The starting design is a 68-residue minibinder of three helices, set against a helical surface of an internal virion protein.

The target sequence is: MAGTETILLALTAASTAVGVVSDLKQANLAKRRAAEAAKQRELETQRQLAQLRRESAERKARNRALRAAYGGDSTSRSAFALQTENLRRDADNILAARVSGGSAVRGIQLQGKADSQAFKASAAQTAFAGGRTLLKSSNRSVSSSRPFSGRGATSY

The starting binder is: SIEELLKASSTEIKKILRKNIEELTEVEEEFPDDDEVRKFIEKLIKILRALLSNSPSEVVKIILELIN

Predicted starting complex, target first:
Amino acid sequence: MAGTETILLALTAASTAVGVVSDLKQANLAKRRAAEAAKQRELETQRQLAQLRRESAERKARNRALRAAYGGDSTSRSAFALQTENLRRDADNILAARVSGGSAVRGIQLQGKADSQAFKASAAQTAFAGGRTLLKSSNRSVSSSRPFSGRGATSY
Amino acid sequence: SIEELLKASSTEIKKILRKNIEELTEVEEEFPDDDEVRKFIEKLIKILRALLSNSPSEVVKIILELIN
Repeated sequence: MAGTETILLALTAASTAVGVVSDLKQANLAKRRAAEAAKQRELETQRQLAQLRRESAERKARNRALRAAYGGDSTSRSAFALQTENLRRDADNILAARVSGGSAVRGIQLQGKADSQAFKASAAQTAFAGGRTLLKSSNRSVSSSRPFSGRGATSY
Repeated sequence: SIEELLKASSTEIKKILRKNIEELTEVEEEFPDDDEVRKFIEKLIKILRALLSNSPSEVVKIILELIN
């Protein structure tokens, strides 16, 4: 075995190892980025819910104050219908924000998992490519000892 | 002399291989709960160690076994 062939195998393996390390670090980074993004989205959802609940509570307080000040003429069907619609709208908005926030967090987590798995697959492909190159280098060394008789010359 | 050049290159390549093993060991610690990734890294380290012992035929055997 020539020392040059051993050096070529070692260089190929070293290059493969660098690529694999890079891909695996990217897989871990993708997972960490998704975890942080999901956390930030959850905090954003909590702030949105707090705002919606505060606005609903303030609307209820104003309605109670108006009823206390002018309560005897509150039998208008239009005023009652508007109050009922506002409370229903508040409940719908709070529910929509909760569902949307939960769905967004799940989407971030799934995308991060997909990105991480893609980098792990790239690491495996890098290792397969390096392994095939190492096998070809061993076989090419054997094939290289055959005479290069010039297949192009046979068209001749 | 060509022998002196090959000795210097071999020494430098072995340093690179040892550094790669160290880096793979560090990366392995980033995946404490992923047994598939850890086993994959350990197989790669095995190959690099076979190259350090100047056993290219053993490297080929390990790669063929790991591909299957």

All structures here are computed, and every gain or loss in binding is a prediction that no measurement has checked.

The binder's first helix runs along the target from I7 to N28, an alanine- and valine-rich stretch. In the following loop, binder F31 meets target L24 and K120, and binder D34 forms a salt bridge with that lysine. The second helix sets F40 among target V20, A123, A124 and A127, while the third covers target F128 to L135. This is our working design, and each mutant is compared with the working design of the moment.

We begin with L17->H, L24->F, F31->M and P56->E, a mutant predicted to bind far worse. It has no reliable placement on the target, so its new contacts are unknown. Of the original binder residues, F31 and L24 were the most engaged, the latter with target V21.

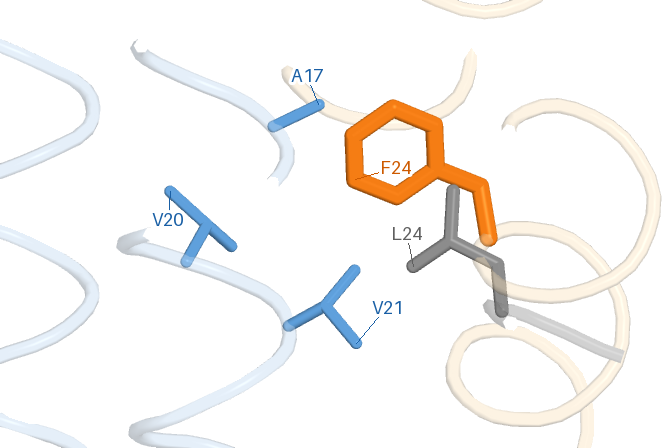
L24->F beside target A17, V20 and V21, with the old side chain gray, the new one orange and the target blue. The close-ups each come from a single predicted structure, whose polar contacts are dashed; the text counts only contacts that most of the models share.

With N20->W and V37->I, predicted binding falls sharply, again without a dependable pose. Binder N20 had hydrogen-bonded to the backbone of target A14, and V37 lay against target L24 and K120. Both replacements are larger, so crowding is plausible.

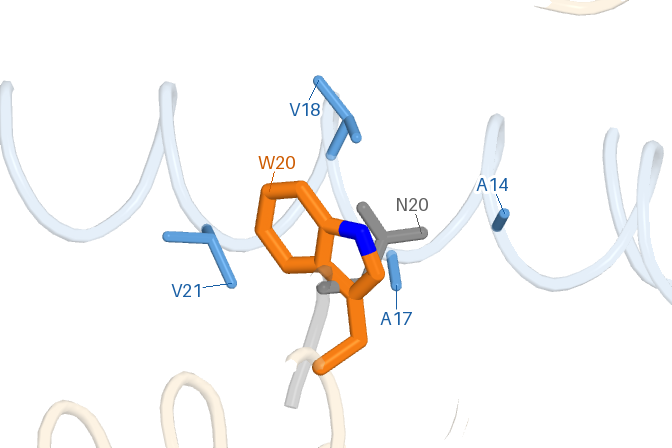
N20->W near target A14, A17, V18 and V21.

The mutant L17->R, L24->K, E30->R and I67->V is predicted to bind much worse and finds no settled position. Putting charges opposite target A10, A14 and V21 probably suits that nonpolar surface poorly. Binder E30's hydrogen bond to target N28 is also at stake.

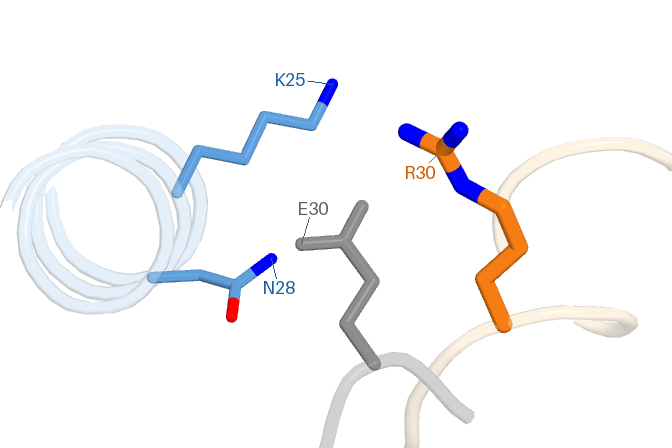
E30->R, laid onto the earlier design's pose, near target K25 and N28.

Pairing D34->Y with I63->Q brings a large predicted loss and an uncertain pose. Tyrosine cannot make the salt bridge to target K120, and glutamine puts a polar group where isoleucine covered target G131, L134 and L135. Either could be responsible.

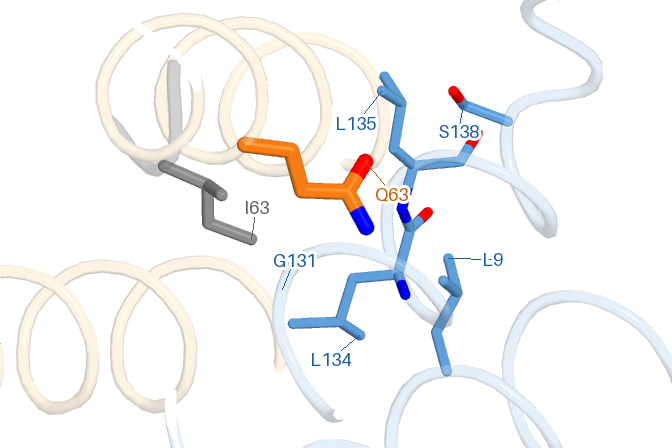
I63->Q near target G131, L134 and L135.

Next, I13->Y with V37->L is predicted to bind far worse. Binder I13 rested on target I7 and A10, where a tyrosine may not fit, though with no trustworthy pose we cannot separate that from the change at 37.

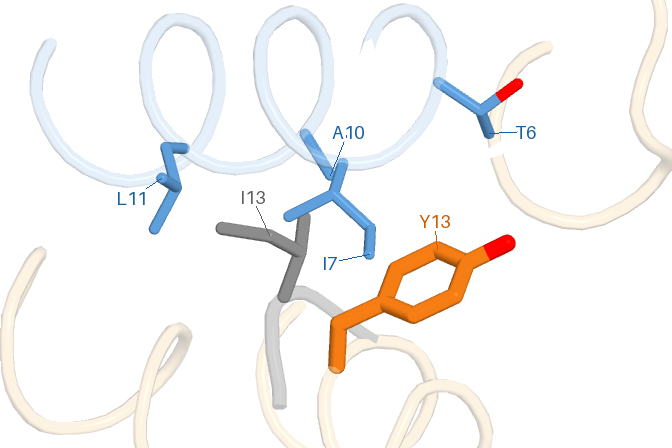
I13->Y near target I7, A10 and L11.

For I13->A, E23->Q, E30->A and L48->H, the prediction is worse binding. Binder A13 only grazes target A10 and no longer reaches I7, while binder A30 cannot hydrogen-bond to target N28. Binder Q23 and H48 keep their predecessors' contacts, so the two truncations are the likelier causes.

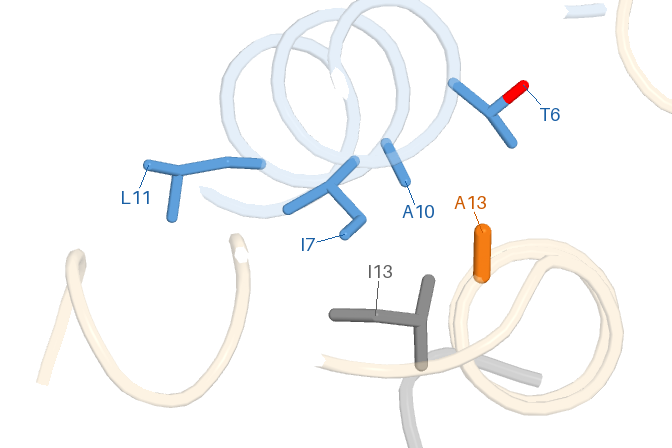
I13->A near target I7, A10 and L11.

Now take L24->F and P56->E alone: this mutant is predicted to bind better. Where leucine reached only target V21, the broader ring covers A17, V20 and V21. Binder E56 adds a hydrogen bond to target S138, where proline had no lasting contact. Both changes enter the working design, and the first mutant's loss now points toward its other two changes.

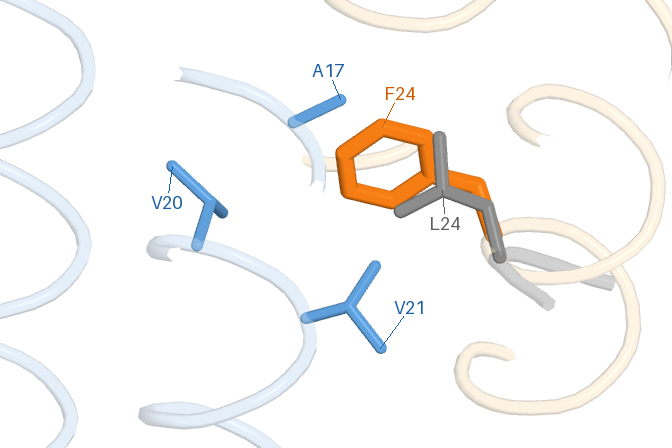
L24->F against target A17, V20 and V21.

Combining L5->V and F40->V makes predicted binding far worse and leaves the pose unresolved. Binder L5 made no consistent contact, whereas F40 bridged two target helices, so losing that ring is the likelier explanation.

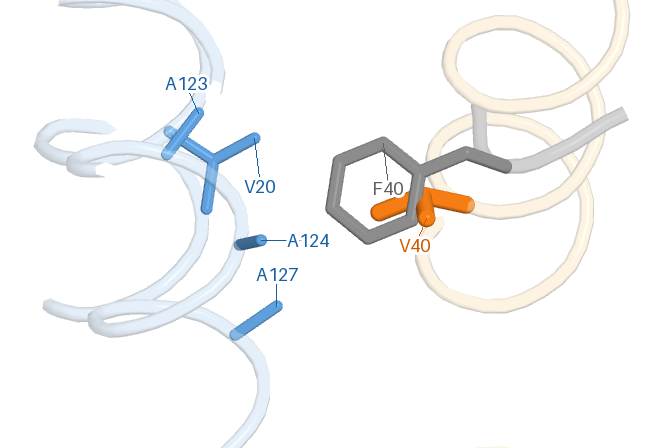
F40->V near target V20, A123, A124 and A127.

The set S9->L, I13->V, N20->L and L44->F is predicted to bind better. Binder L9 reaches target I7, and V13 touches target A10 and L11. Binder L20 lies across target A14, A17 and V18, while F44 turns a glancing contact into coverage of target T16, A17, V20 and A127. Binder E23 also gains a salt bridge to target K25. More buried nonpolar surface probably helps, and all four changes carry forward.

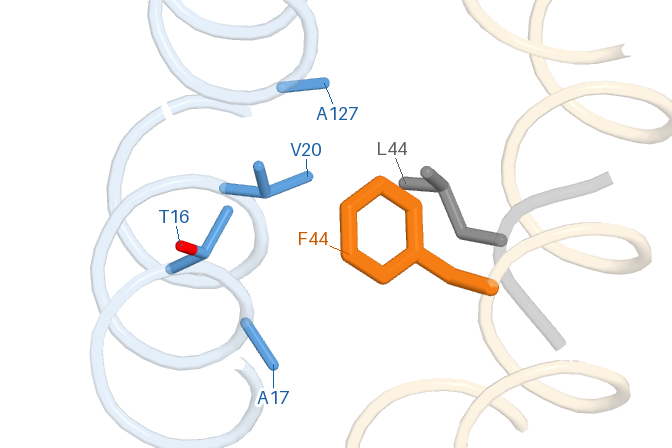
L44->F against target T16, A17, V20 and A127.

With S10->M, L17->H, E30->D and S57->A, predicted binding improves. Methionine extends serine's contact with target I7 to T6 and A10. Histidine, replacing a leucine that hardly reached the target, contacts A10 and A14 and hydrogen-bonds to A10's backbone. Binder D30 keeps the bond to target N28, and A57 stays off the interface. Positions 10 and 17 look the likeliest contributors, and all four changes join the working design.

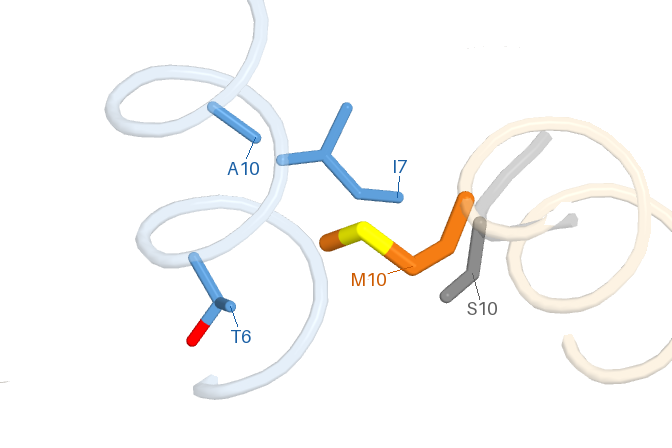
S10->M against target T6, I7 and A10.

The mutant M10->W, F24->L, E42->D and A57->S is predicted to bind worse. Tryptophan misses target T6, leucine again reaches only target V21, and the salt bridge to target K25 disappears. Binder positions 42 and 57 make no regular contact, so the reduced coverage probably matters most.

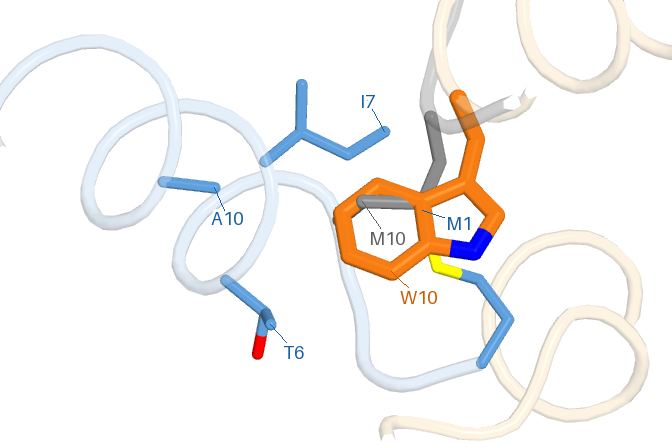
M10->W near target T6, I7 and A10.

Changing D30->W, F31->M, F40->W and F44->Y gives much worse predicted binding, with no reliable pose. All three replaced phenylalanines lay between the target's helices, and disturbing them together may spoil the fit.

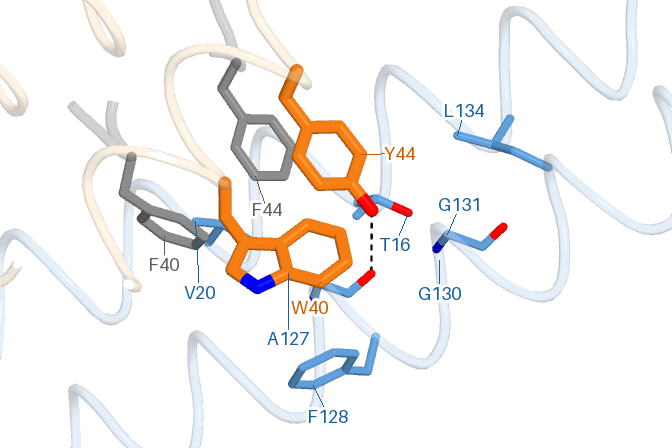
F44->Y and F40->W near target T16, V20, A127 and F128.

For L9->V, I41->M, L51->W and I67->L, we get a steep predicted drop and no clear placement. The original side chains met target I7, L24, L9, and F128 with L135, respectively. These contacts do not identify a cause.

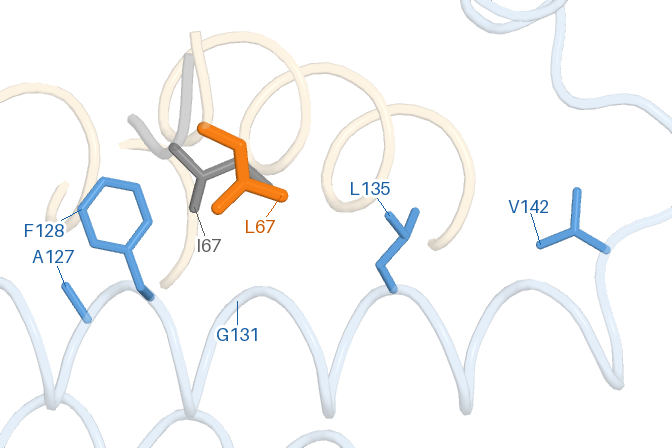
I67->L near target F128, G131 and L135.

Together, V13->M, L20->Y, F31->W and F44->I are predicted to make binding far worse, and the pose is uncertain. Three changes add bulk at occupied sites, which may crowd the target, and the fourth removes the ring beside target T16 and A127.

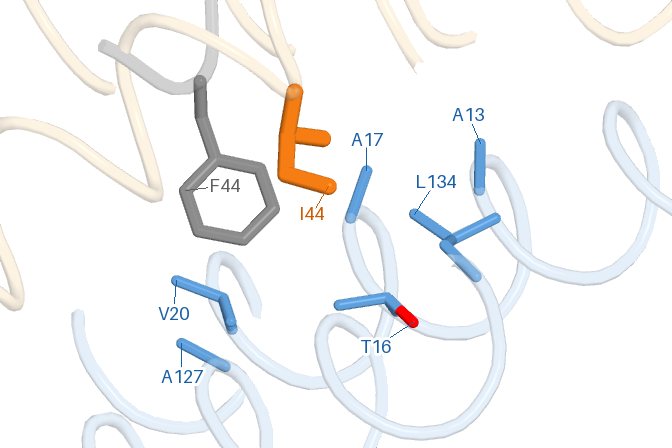
F44->I near target T16, A17, V20 and A127.

The pair F31->M and V60->I is predicted to bind much worse. Methionine touches target N28, abandoning the ring's contacts with L24, A27 and K120. Binder I60 meets target S138, where valine brushed L135. Every mutant carrying F31->M has suffered a large predicted loss, which implicates that change without isolating it.

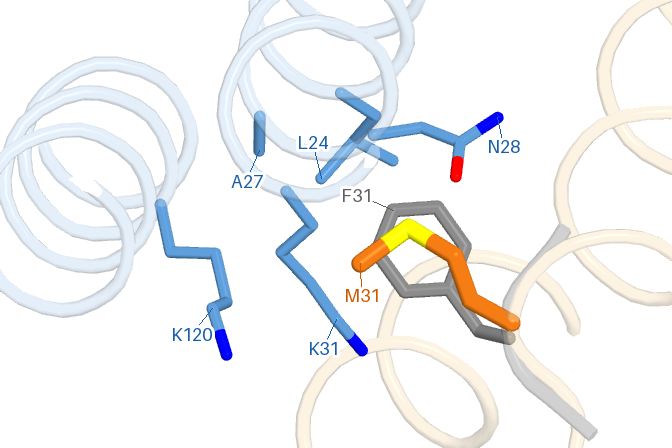
F31->M near target L24, A27, N28 and K120.

With V13->K, H17->Y, L20->V and F24->V, predicted binding is far worse and no pose is dependable. Lysine brings charge toward target A10 and L11, tyrosine replaces the histidine bonded to the target backbone, and the shorter valines probably cover less of target A14 to V21.

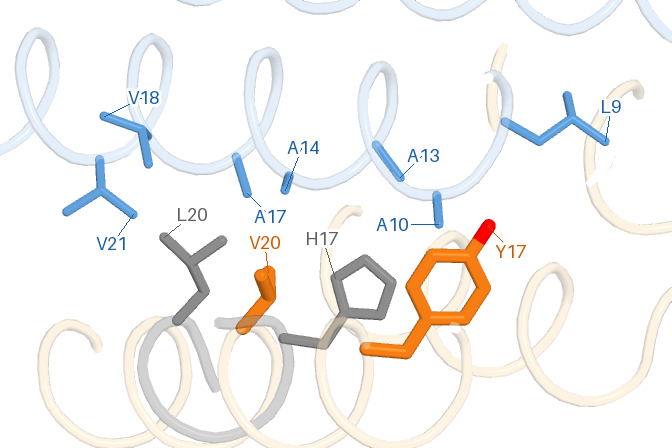
H17->Y and L20->V near target A10, A14, A17 and V18.

The mutant E23->D, P32->K, L64->K and I67->L is predicted to bind about the same. Aspartate loses the salt bridge to target K25, while binder L67 adds target G131 and R132 to its contacts, perhaps compensating. Binder K64 still touches target L135, and K32 stays clear. The working design is unchanged.

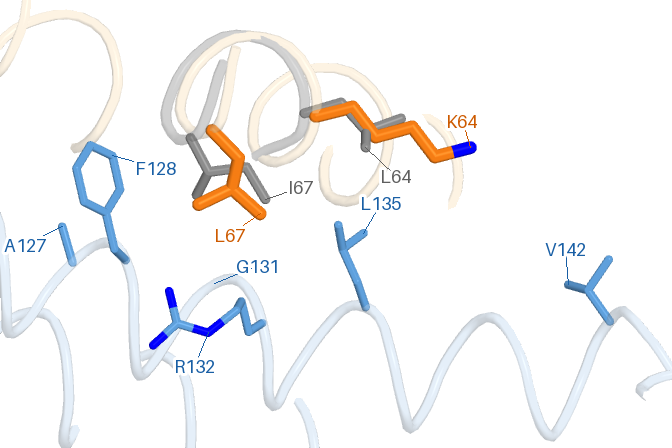
I67->L and L64->K near target F128, G131, R132 and L135.

For E23->D, D30->W, F40->Y and F44->Q, predicted binding is essentially level. Binder Y40 contacts only target A124, Q44 makes faint contacts, and the salt bridge to target K25 goes. Binder W30 trades a hydrogen bond for contact with target K25 and N28, which may offset this, but the contacts do not fully explain the tolerance. We keep the working design.

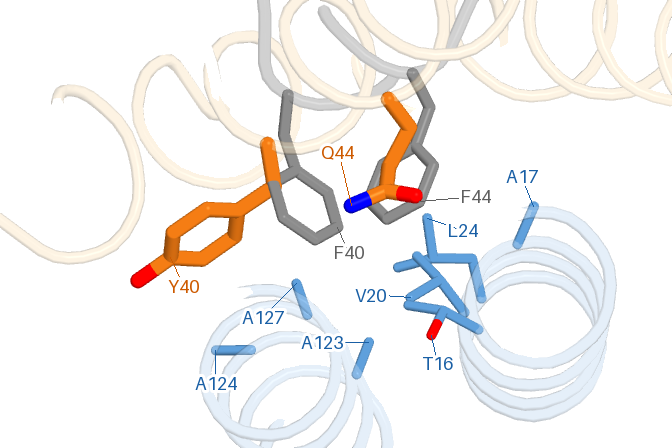
F40->Y and F44->Q near target T16, V20, A124 and A127.

The changes F24->V, D34->Q, L48->M and L66->F yield a mutant predicted to bind far worse, with no settled pose. Binder L48 and L66 were marginal contacts, so suspicion falls on losing the ring over target A17, V20 and V21 and the charge facing target K120.

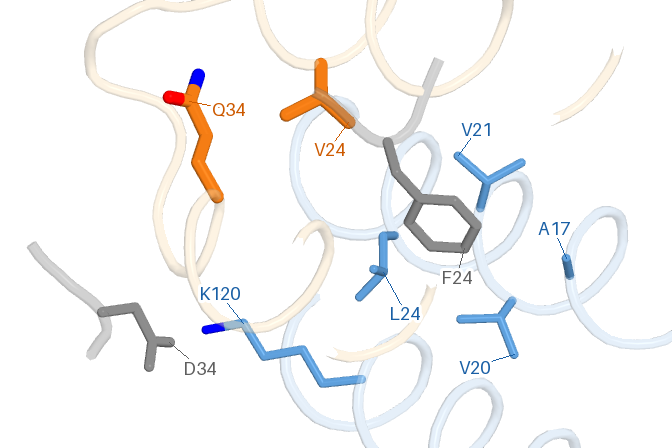
F24->V and D34->Q, laid onto the earlier design's pose, near target A17, V20, V21 and K120.

The best design overall is the working design completed by S10->M, L17->H, E30->D and S57->A. It is predicted to bind far better than the start, with a confidently modelled interface.

Its sequence is: SIEELLKALMTEVKKIHRKLIEEFTEVEEDFPDDDEVRKFIEKFIKILRALLSNSEAEVVKIILELIN

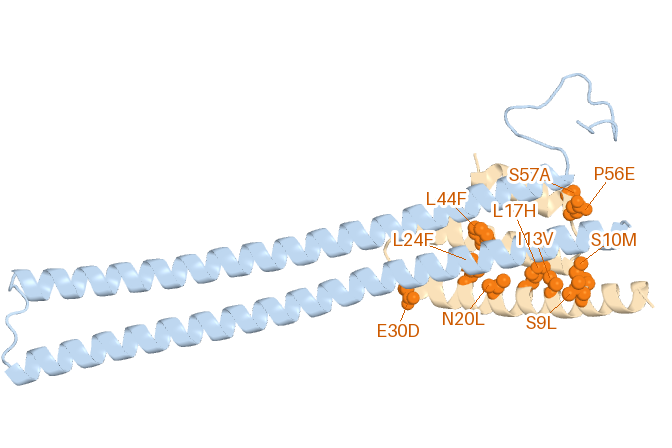
The final complex, with the target pale blue, the binder pale orange and side chains that differ from the start as orange spheres.

What does this target want? Reading mostly from grouped changes, the predictions favor continuous nonpolar cover along its first helix: binder L9 and M10 at target I7, a compact V13 near target A10, and binder L20 and F24 over target A14 to V21. They favor phenylalanine at binder 31, between target L24 and K120. Binder F40 and F44 also bridge the target's helices, although one mutant tolerates replacing both, and I63 and I67 cover target F128 to L135.

Polar groups fit where they have partners: binder H17 at the backbone of target A10, D30 at target N28, and D34 at target K120. The predictions disfavor mutants that shrink binder 24, replace F31, neutralize D34, put large aromatics at 13 or 20, or turn charges toward the target's alanine-rich face.